# Mutating a nanobody against a Nitrospiraceae nucleotidyltransferase domain protein

The starting design was a 121-residue nanobody (VHH), modelled against a largely helical surface of a polymerase beta nucleotidyltransferase domain-containing protein from Nitrospiraceae. All structures and binding effects described here were predicted by computation, not measured in a laboratory.

Target sequence: MGIARMQTNQVVGQNVLSLVEQKVRELARTILASESYVKIFVFGSQATGRSVTRSDIDLGIDVGHPIAPEDLAAIREALDGLPILQRVDVVDFSSVDETFKAVALQKIKNVYERQAA

Starting nanobody: EVQLVESGGRLVRTGGSLRLSCAASGDLSRFFLVGWFRQAPGKEREVVAEIYTKRGNTWHADFVKGRFTISRDNAKNTVYLQMNSLKPEDTAVYYCAAVRLTEFWETAKHWGQGTQVTVSS

This is the structural model for those sequences.
């Protein structure tokens, strides 16, 4: 008779990531609509050492150049407002050093991707 | 407390054009997105188009791409839906709605009353 029971840990984890992904796709088509290249992904926060002591979800964004400060601020505001317990830490991958990139990009989950036609 | 009021819905022939208006009683720039939705009898409400209030970037559902265009007149605090090449399938009540940056459409609180669009053969 449908779903009999779900473990709380799995439901929360799936629901949290689904909400983040849904908001990310919305932000990609709105705030980042004019970008011809967009890559958004989840990565491991422990790899950074500086930005991650309290983050549960690390989100990387790469648009091939630094994201305008007002756009990045709006993206962070939107994700901070999600009805979830976890923090979402947003990193502009055009603005981090190569050592950080090399470690962070070893293990990612793609959420959204757009390439120029 | 912002109120949204749609207007412009009427009967038109297949292939015709129509422009809907969504007038707001308050500053629409307080919202992240303004959108047009439609609901046909016996169907669920579906998003037709959205406009990002800060920069005017738009999004359109695939079933209306090339036919419908959302736009905004900041001076009049009004959002429009230009509807061209209308088909009988476009018959529905059309709603204007708005959400803040941290909201989802599923929990949106700011809706107009709807305006009926009827497309005849």
């Amino acid at each position: 008779m449908g779903i009999a029971r779900m473990q709380t840990n799995q439901v929360v984890g799936q629901n949290v990531l689904s909400l983040v992904e849904q908001k990310v796709r919305e932000l990609a088509r709105t705030i980042l609509a004019s970008e011809s290249y967009v890559k958004i992904f989840v990565f491991g926060s422990q790899a950074t050492g500086r930005s991650v002591t309290r983050s549960d979800i690390d989100l990387g964004i790469d648009v091939g150049h630094p994201i305008a400060p007002e756009d990045l601020a709006a993206i962070r505001e939107a994700l901070d407002g999600l009805p979830i317990l976890q923090r979402v830490d947003v990193v502009d991958f055009s603005s981090v050093d190569e050592t950080f990139k090399a470690v962070a990009l070893q293990k990612i989950k793609n959420v959204y991707e757009r390439q120029a036609a | 407390e912002v109120q949204l009021v749609e207007s412009g819905g009427r009967l038109v022939r297949t292939g015709g054009s129509l422009r809907l208006s969504c007038a707001a009683s308050g500053d629409l720039s307080r919202f992240f997105l303004v959108g047009w939705f439609r609901q046909a009898p016996g169907k669920e409400r579906e998003v037709v188009a959205e406009i990002y209030t800060k920069r005017g970037n738009t999004w359109h559902a695939d079933f209306v791409k090339g036919r419908f265009t959302i736009s905004r007149d900041n001076a009049k605090n009004t959002v429009y839906l230009q509807m061209n090449s209308l088909k009988p399938e476009d018959t529905a009540v059309y709603y204007c709605a708005a959400v803040r940056l941290t909201e989802f459409w599923e929990t949106a609180k700011h809706w107009g009353q709807g305006t009926q669009v009827t497309v005849s053969s």

Residues are numbered sequentially along each chain, not by an antibody scheme. In CDR1, Phe32 lay against target Leu27, Thr30 and Ile31, and Leu33 against target Glu26 and Thr30. In CDR2, Glu50 formed a salt bridge with target Arg29, on which the binder's Trp59 also rested. From the same loop, Tyr52 met target Ile31, Asn57 hydrogen-bonded to the backbone of target Thr30, and Arg55 paired with target Glu70 and Asp71.

In CDR3, Leu101 and Glu103 made backbone hydrogen bonds to target Lys23. Leu101 also sat against target Ala74, Glu77 and Ala78, Thr102 against target Gly81, and Phe104 against target Gln22, Lys23 and Leu82.

Each step mutated the best nanobody so far, called the template, and was compared with it.

## Arg55Tyr

The Arg55Tyr mutation in CDR2 was predicted to hurt binding and was not kept. Arginine had formed salt bridges with target Glu70 and Asp71, which a neutral tyrosine cannot do. The variant had no reliable placement on the target, so the lost charge is only a likely cause.

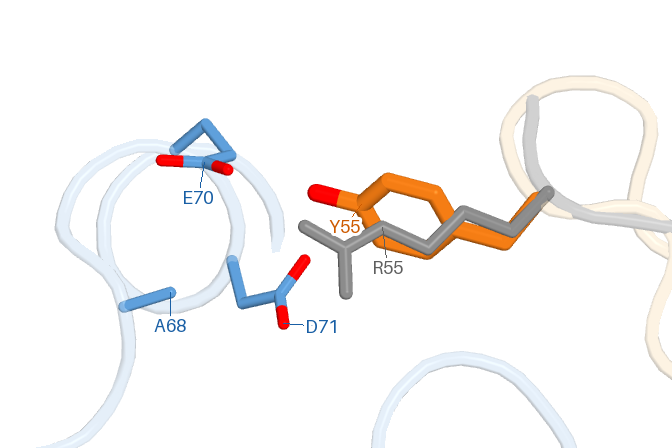
Arg55Tyr laid onto the template's pose near target Ala68, Glu70 and Asp71, with the old side chain gray, the new one orange and target residues blue. Throughout, dashed lines are the polar contacts of just the one model drawn; the text goes by what most predictions agree on, which may be fewer bonds.

## Leu101Met

With Leu101Met installed in CDR3, the nanobody was expected to be a far inferior binder. Leucine had fitted against target Ala74, Glu77 and Ala78, whereas no dependable complex emerged with methionine. Both are hydrophobic, which suggests that leucine's compact, branched shape mattered. Leucine stayed.

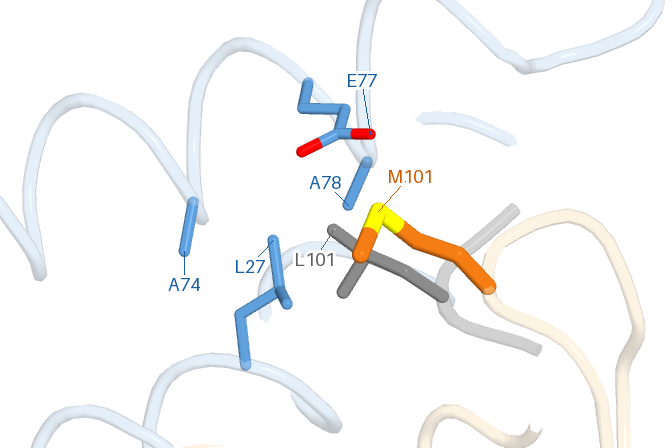
Leu101Met beside target Leu27, Ala74, Glu77 and Ala78.

## Tyr52Val, Leu101His and Phe104Leu

Together, Tyr52Val, Leu101His and Phe104Leu sharply decreased predicted affinity, and the template stood. The original side chains had covered nonpolar surface including target Ile31, Ala78 and Leu82, respectively. The new contacts were uncertain, and blame could not be assigned to any one mutation.

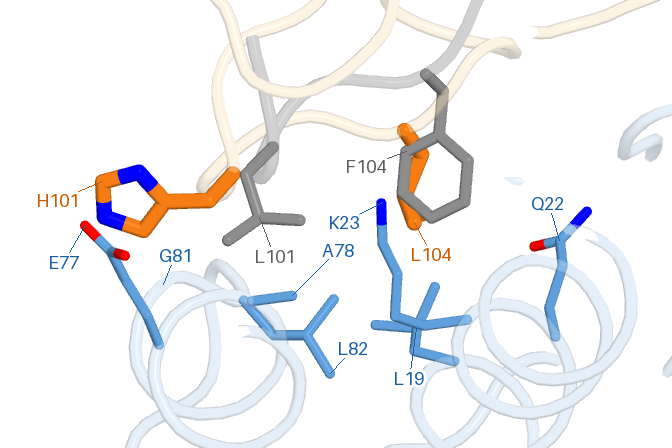
Phe104Leu and Leu101His with target Lys23, Glu77, Ala78 and Leu82.

## Thr102Gly

Introducing Thr102Gly into CDR3 greatly lowered computed affinity, so threonine was retained. It had rested on target Gly81, where the absence of a side chain allows close approach. The variant found no convincing pose, perhaps because glycine both removed that contact and made the binder's loop more flexible.

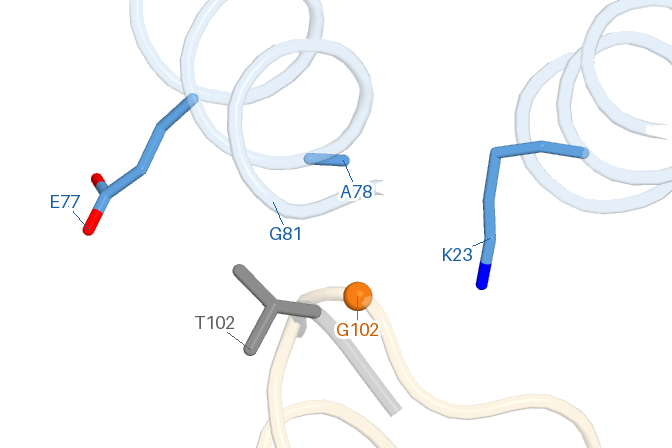
Thr102Gly near target Lys23, Glu77, Ala78 and Gly81.

## Lys54Arg

The Lys54Arg variant's modelled grip was about as tight as before, and the template was unchanged. This CDR2 lysine had only grazed target Glu70, while arginine formed a salt bridge with target Asp71. The binder's Arg55 already paired with that aspartate in the template, so another cation may have had little to add.

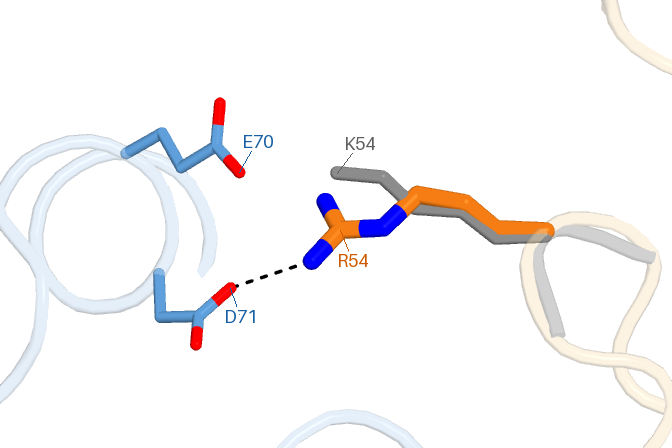
Lys54Arg near target Glu70 and Asp71, with the old binder laid onto the new pose.

## Phe104His

Predicted target engagement with Phe104His in CDR3 was comparable to the template's, and the mutation was not adopted. Histidine kept phenylalanine's contact with target Leu82 but not those with Gln22 and Lys23. The pose shifted, bringing binder Thr102 against target Glu77 and breaking binder Leu101's backbone hydrogen bond to target Lys23. Gains and losses may have cancelled.

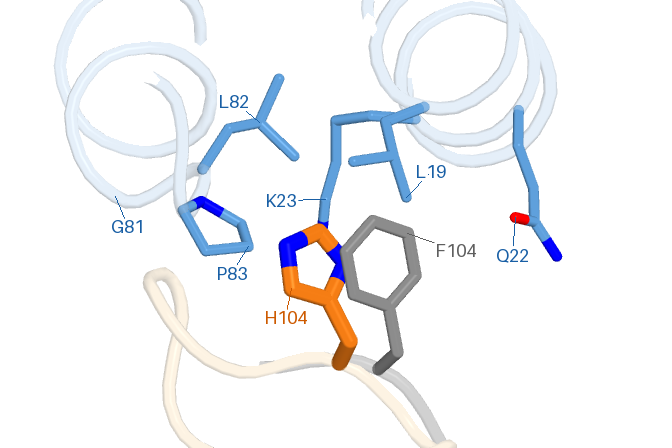
Phe104His among target Gln22, Lys23, Leu82 and Pro83.

## Phe104Leu

On its own, Phe104Leu was predicted to help binding, and this variant became the template. Leucine exchanged the ring's contacts with target Gln22 and Lys23 for one with Pro83, while staying against Leu82. The pose again shifted and binder Thr102 reached target Glu77, but this time binder Leu101 kept its hydrogen bond. A smaller aliphatic side chain plausibly suited this nonpolar target loop without unsettling the rest of CDR3.

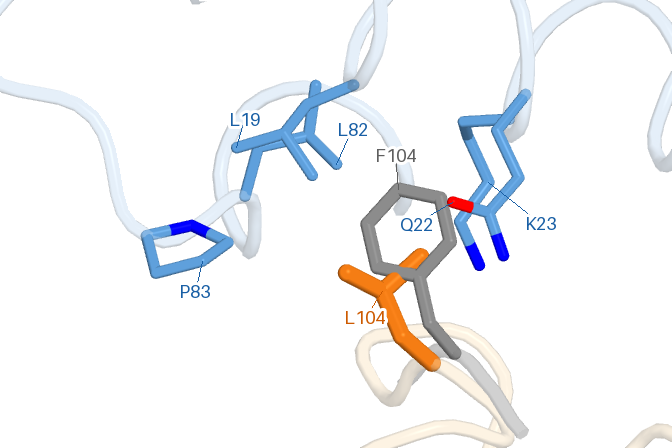
Phe104Leu near target Gln22, Lys23, Leu82 and Pro83, with the old binder laid onto the new pose.

## Tyr52Asp

With Tyr52Asp in CDR2, the nanobody was modelled as a much poorer binder, and the variant was set aside. Tyrosine had lain against target Thr30 and Ile31, and no trustworthy pose emerged with aspartate. In this template, apparently, nothing made up for trading a broad ring for a short, charged group.

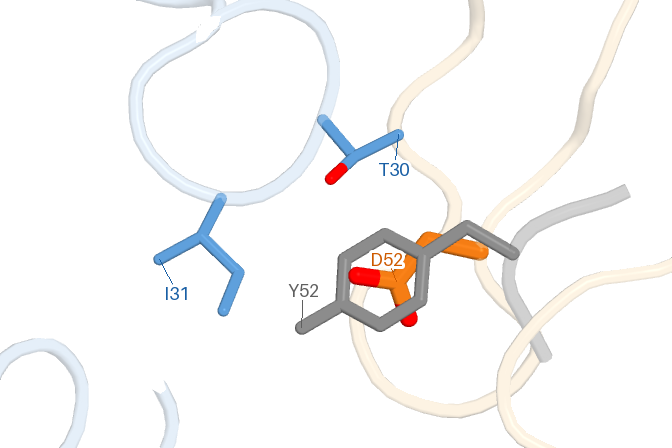
Tyr52Asp beside target Thr30 and Ile31.

## Tyr52Asp, Thr53Ile and Lys109Glu

Combining Tyr52Asp, Thr53Ile and Lys109Glu decreased predicted affinity steeply, and the template remained. Neither Thr53 in CDR2 nor Lys109 in CDR3 had touched the target consistently, and the variant's placement was unclear. Their mutations evidently did not offset losing the tyrosine against target Thr30 and Ile31.

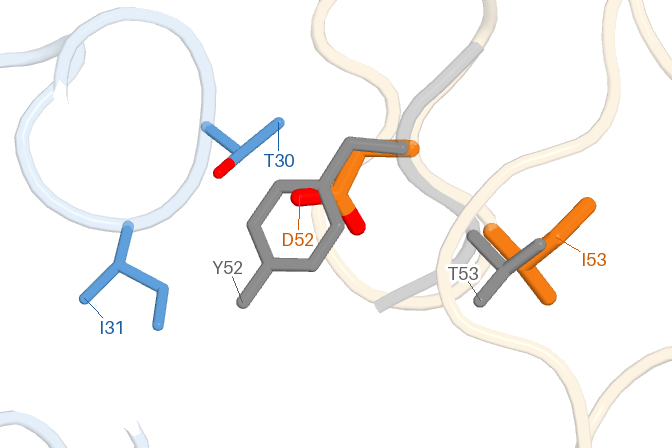
Tyr52Asp and Thr53Ile laid onto the template's pose beside target Thr30 and Ile31.

## Lys109Glu

Introducing Lys109Glu alone greatly reduced computed affinity, so lysine stayed. It had no steady partner on the target, yet reversing its charge left the nanobody without a credible pose. The contacts do not explain this result.

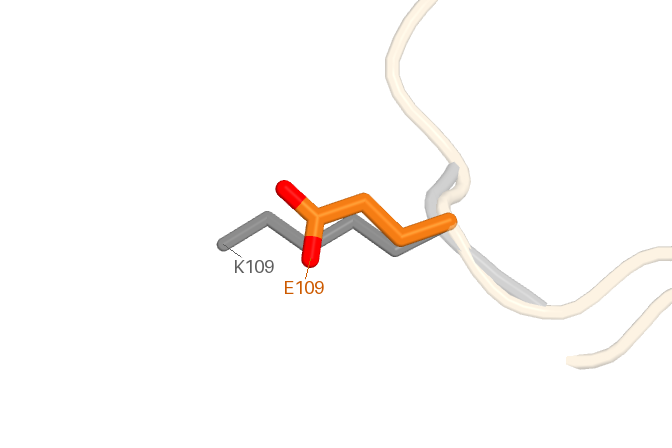
Lys109Glu laid onto the template's pose, with no target residue near enough to draw.

## Leu33Asn

The Leu33Asn variant's predicted grip was neither clearly tighter nor looser, and leucine was kept. In CDR1, asparagine only brushed target Glu26 and Thr30, where leucine had sat snugly. Elsewhere, binder Phe32 gained contact with target Leu27, while binder Glu106 lost a hydrogen bond to target Gln22, in what may have been an even trade overall.

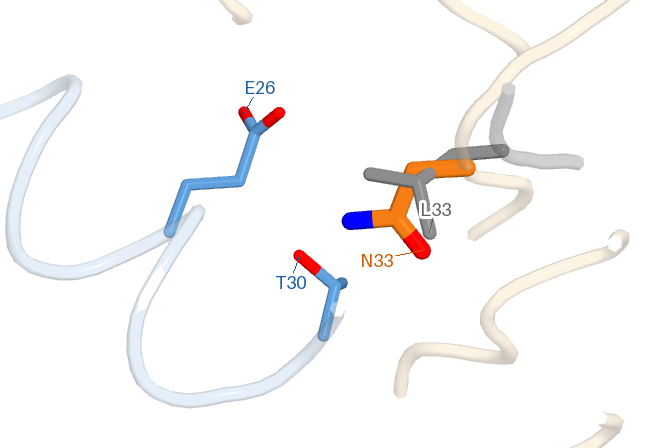
Leu33Asn beside target Glu26 and Thr30.

## Tyr52His, Leu101Tyr and Leu104Ile

The joint effect of Tyr52His, Leu101Tyr and Leu104Ile was a large fall in predicted engagement, and none was carried forward. They replaced the side chains facing target Thr30 and Ile31, the helix around Ala78, and the loop at Leu82 and Pro83. No reliable complex resulted, and their separate effects could not be disentangled.

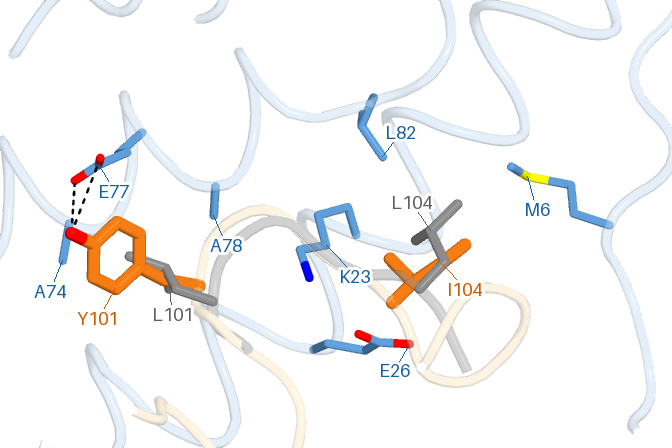
Leu101Tyr and Leu104Ile with target Lys23, Ala74, Glu77, Ala78 and Leu82.

## Arg55Lys

The Arg55Lys mutation seemed to hurt modelled binding and was dropped. Lysine preserved the salt bridge with target Asp71, but not arginine's hydrogen bond to the backbone of target Ile31. Charge alone was apparently insufficient: arginine's broad guanidinium group can engage several partners more readily than lysine's amine.

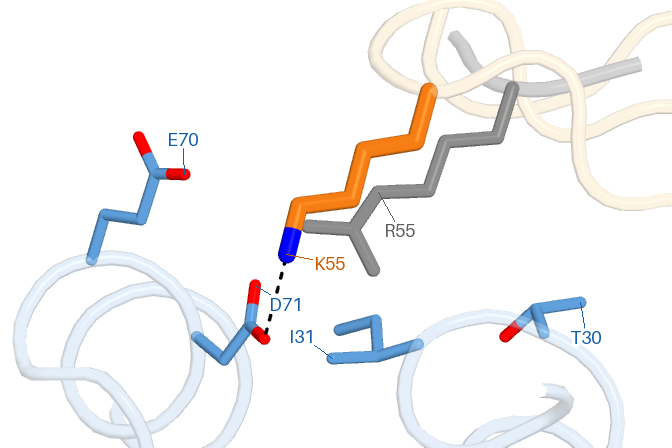
Arg55Lys near target Thr30, Ile31, Glu70 and Asp71.

## Arg55His, Leu104Ser and Glu106His

With Arg55His, Leu104Ser and Glu106His installed, the nanobody was expected to bind far more weakly, and the template held. The old residues had supplied, respectively, the salt bridge to target Asp71, nonpolar contact with target Leu82 and Pro83, and the hydrogen bond to target Gln22. Mostly neutral histidines and a small serine probably reproduced these poorly, though the new pose was too uncertain to tell.

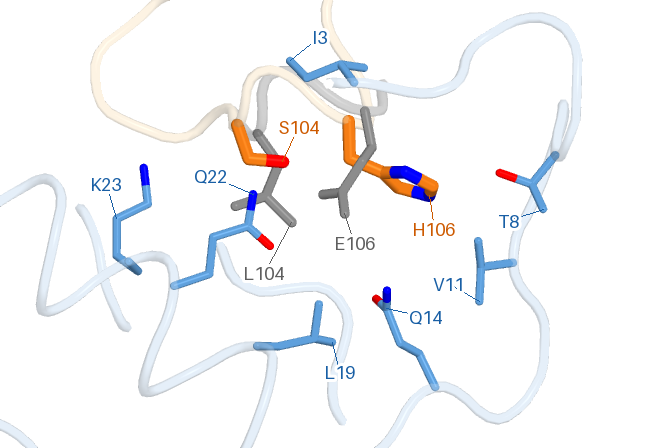
Glu106His and Leu104Ser laid onto the template's pose near target Gln14, Leu19, Gln22 and Lys23.

## Leu33Thr

Within CDR1, the Leu33Thr mutation decreased the nanobody's predicted affinity, and the template kept its leucine. The shorter threonine scarcely reached target Glu26 and Thr30, on which leucine had rested. Binder Phe32 gained contact with target Leu27, while binder Arg55 lost its hydrogen bond to the backbone of target Ile31. Asparagine had made similarly light contact at position 33 without a clear penalty, so the cost may have come from that lost bond, which was also missing with Arg55Lys.

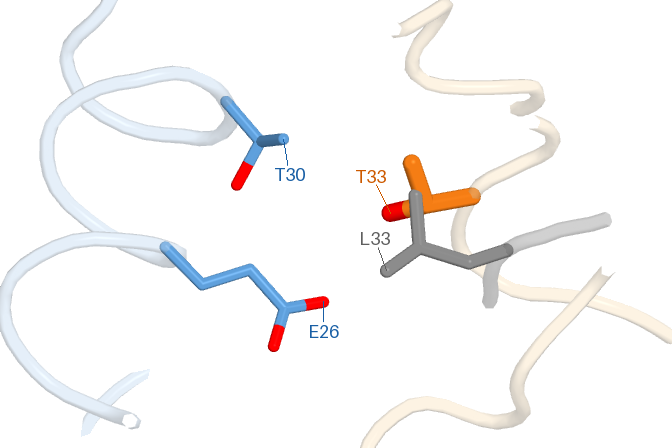
Leu33Thr beside target Glu26 and Thr30.

## Tyr52Asp, Asn57Ser and Val99Lys

Together, Tyr52Asp, Asn57Ser and Val99Lys greatly increased predicted affinity, and all three joined Phe104Leu in the template. In CDR3, Val99 had made no steady contact, whereas lysine formed a salt bridge with target Glu26, despite lying near the like charge of target Lys23.

CDR2 meanwhile made lighter contact. Its Asp52 only skimmed target Thr30 and Ile31, and its Ser57 lacked asparagine's hydrogen bond to the target's Thr30 backbone and close fit against Ala33. Binder Arg55 now lay against target Ile31 instead of bonding to its backbone. The new salt bridge is an attractive explanation, but neither Val99Lys nor Asn57Ser was tried alone. Tyr52Asp had been very damaging by itself, so a mutation's solo result need not foretell how a combination fares.

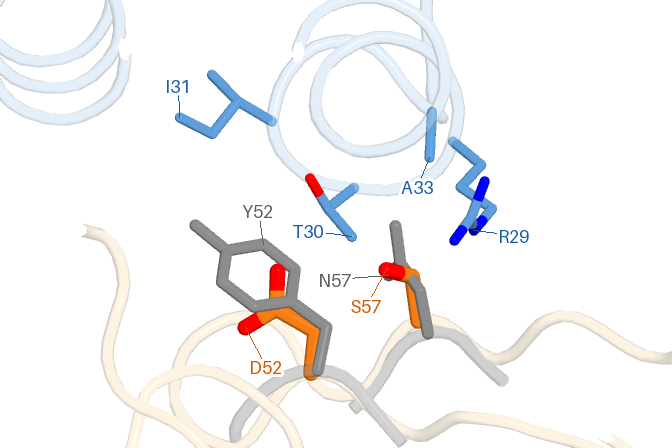
Asn57Ser and Tyr52Asp beside target Arg29, Thr30, Ile31 and Ala33.

## Thr102Trp, Glu103Trp and Leu104His

Introducing Thr102Trp, Glu103Trp and Leu104His cut computed affinity severely, and the template was retained. This stretch of CDR3 had fitted against target Glu77, Gly81, Gln22 and Leu82, with a backbone hydrogen bond to target Lys23. Adjacent tryptophans may have been too bulky, but there was no dependable pose to confirm it.

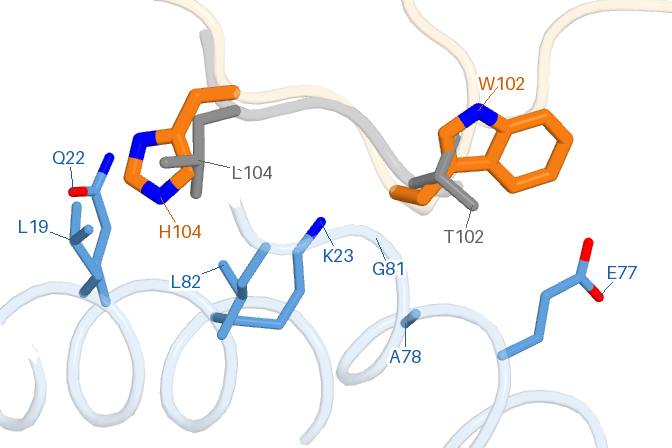
Thr102Trp and Leu104His laid onto the template's pose near target Gln22, Glu77, Gly81 and Leu82.

## Leu101Tyr

The Leu101Tyr variant's modelled grip was far looser, so leucine stayed. Tyrosine kept the backbone hydrogen bond to target Lys23 but left Ala74, Glu77 and Ala78 for Ile31. Binder Phe32 lost its contacts with target Glu26, Thr30 and Ile31, and binder Glu50 came near the like-charged target Glu26. The larger ring probably could not fit leucine's site and displaced its neighbour, a cost that binder Leu104's renewed contact with target Pro83 did not repay.

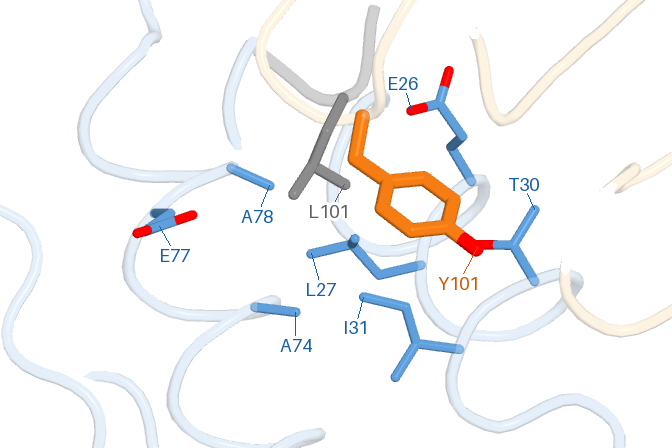
Leu101Tyr among target Glu26, Thr30, Ile31, Ala74, Glu77 and Ala78.

## Phe32Trp, Arg55Lys and Lys99Arg

Predicted engagement with Phe32Trp, Arg55Lys and Lys99Arg was much reduced, and the set was discarded. Binder Lys55 and Arg99 preserved the salt bridges, and binder Lys55 and Ser57 gained hydrogen bonds to the target backbone. However, tryptophan left target Glu26 and Thr30 and reached Ala74, while binder Leu101 moved from target Ala74, Glu77 and Ala78 to Glu26 and Ile31. Crowding by tryptophan is plausible but was not isolated, and Arg55Lys had already been unfavorable alone.

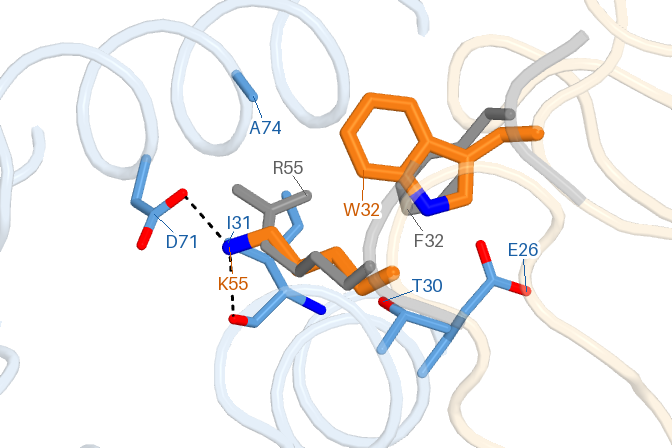
Phe32Trp and Arg55Lys with target Glu26, Thr30, Ile31, Asp71 and Ala74.

## The final design

The best design carried Tyr52Asp, Asn57Ser, Val99Lys and Phe104Leu. It was predicted to bind far better than the starting nanobody, with moderate confidence in the modelled interface.

Final nanobody: EVQLVESGGRLVRTGGSLRLSCAASGDLSRFFLVGWFRQAPGKEREVVAEIDTKRGSTWHADFVKGRFTISRDNAKNTVYLQMNSLKPEDTAVYYCAAKRLTELWETAKHWGQGTQVTVSS

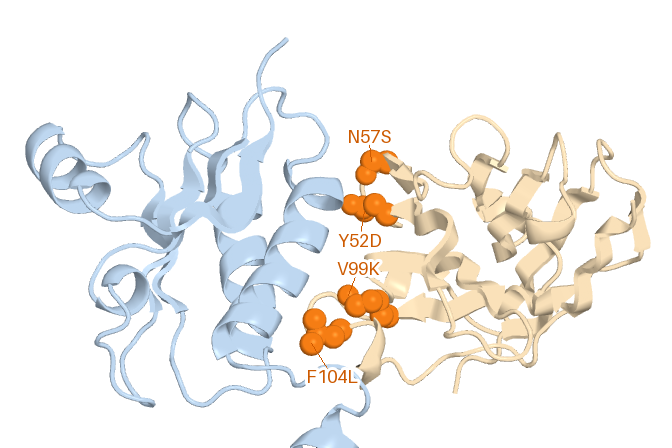
The final complex, with the target pale blue, the binder pale orange and side chains that differ from the start as orange spheres.

## What this target wants from a binder

The predictions favored a closely fitted nonpolar core: binder Leu101 against target Ala74, Glu77 and Ala78, binder Phe32 over target Thr30 and Ile31, and binder Thr102 against target Gly81. At binder position 104, facing target Leu82, leucine did better than phenylalanine or histidine. Binder position 33 accepted leucine or asparagine more readily than threonine.

Around this core, they favored complementary charges: binder Arg55 with target Asp71, binder Glu50 with target Arg29, and binder Lys99 with target Glu26. The Glu50 pairing was never tested by mutation, and Lys99 was favored in the company of binder Asp52 and Ser57.

In the binder, the predictions argued against methionine or tyrosine at 101, glycine at 102, lysine or tyrosine at 55, glutamate at 109, and aspartate at 52 without Ser57 and Lys99.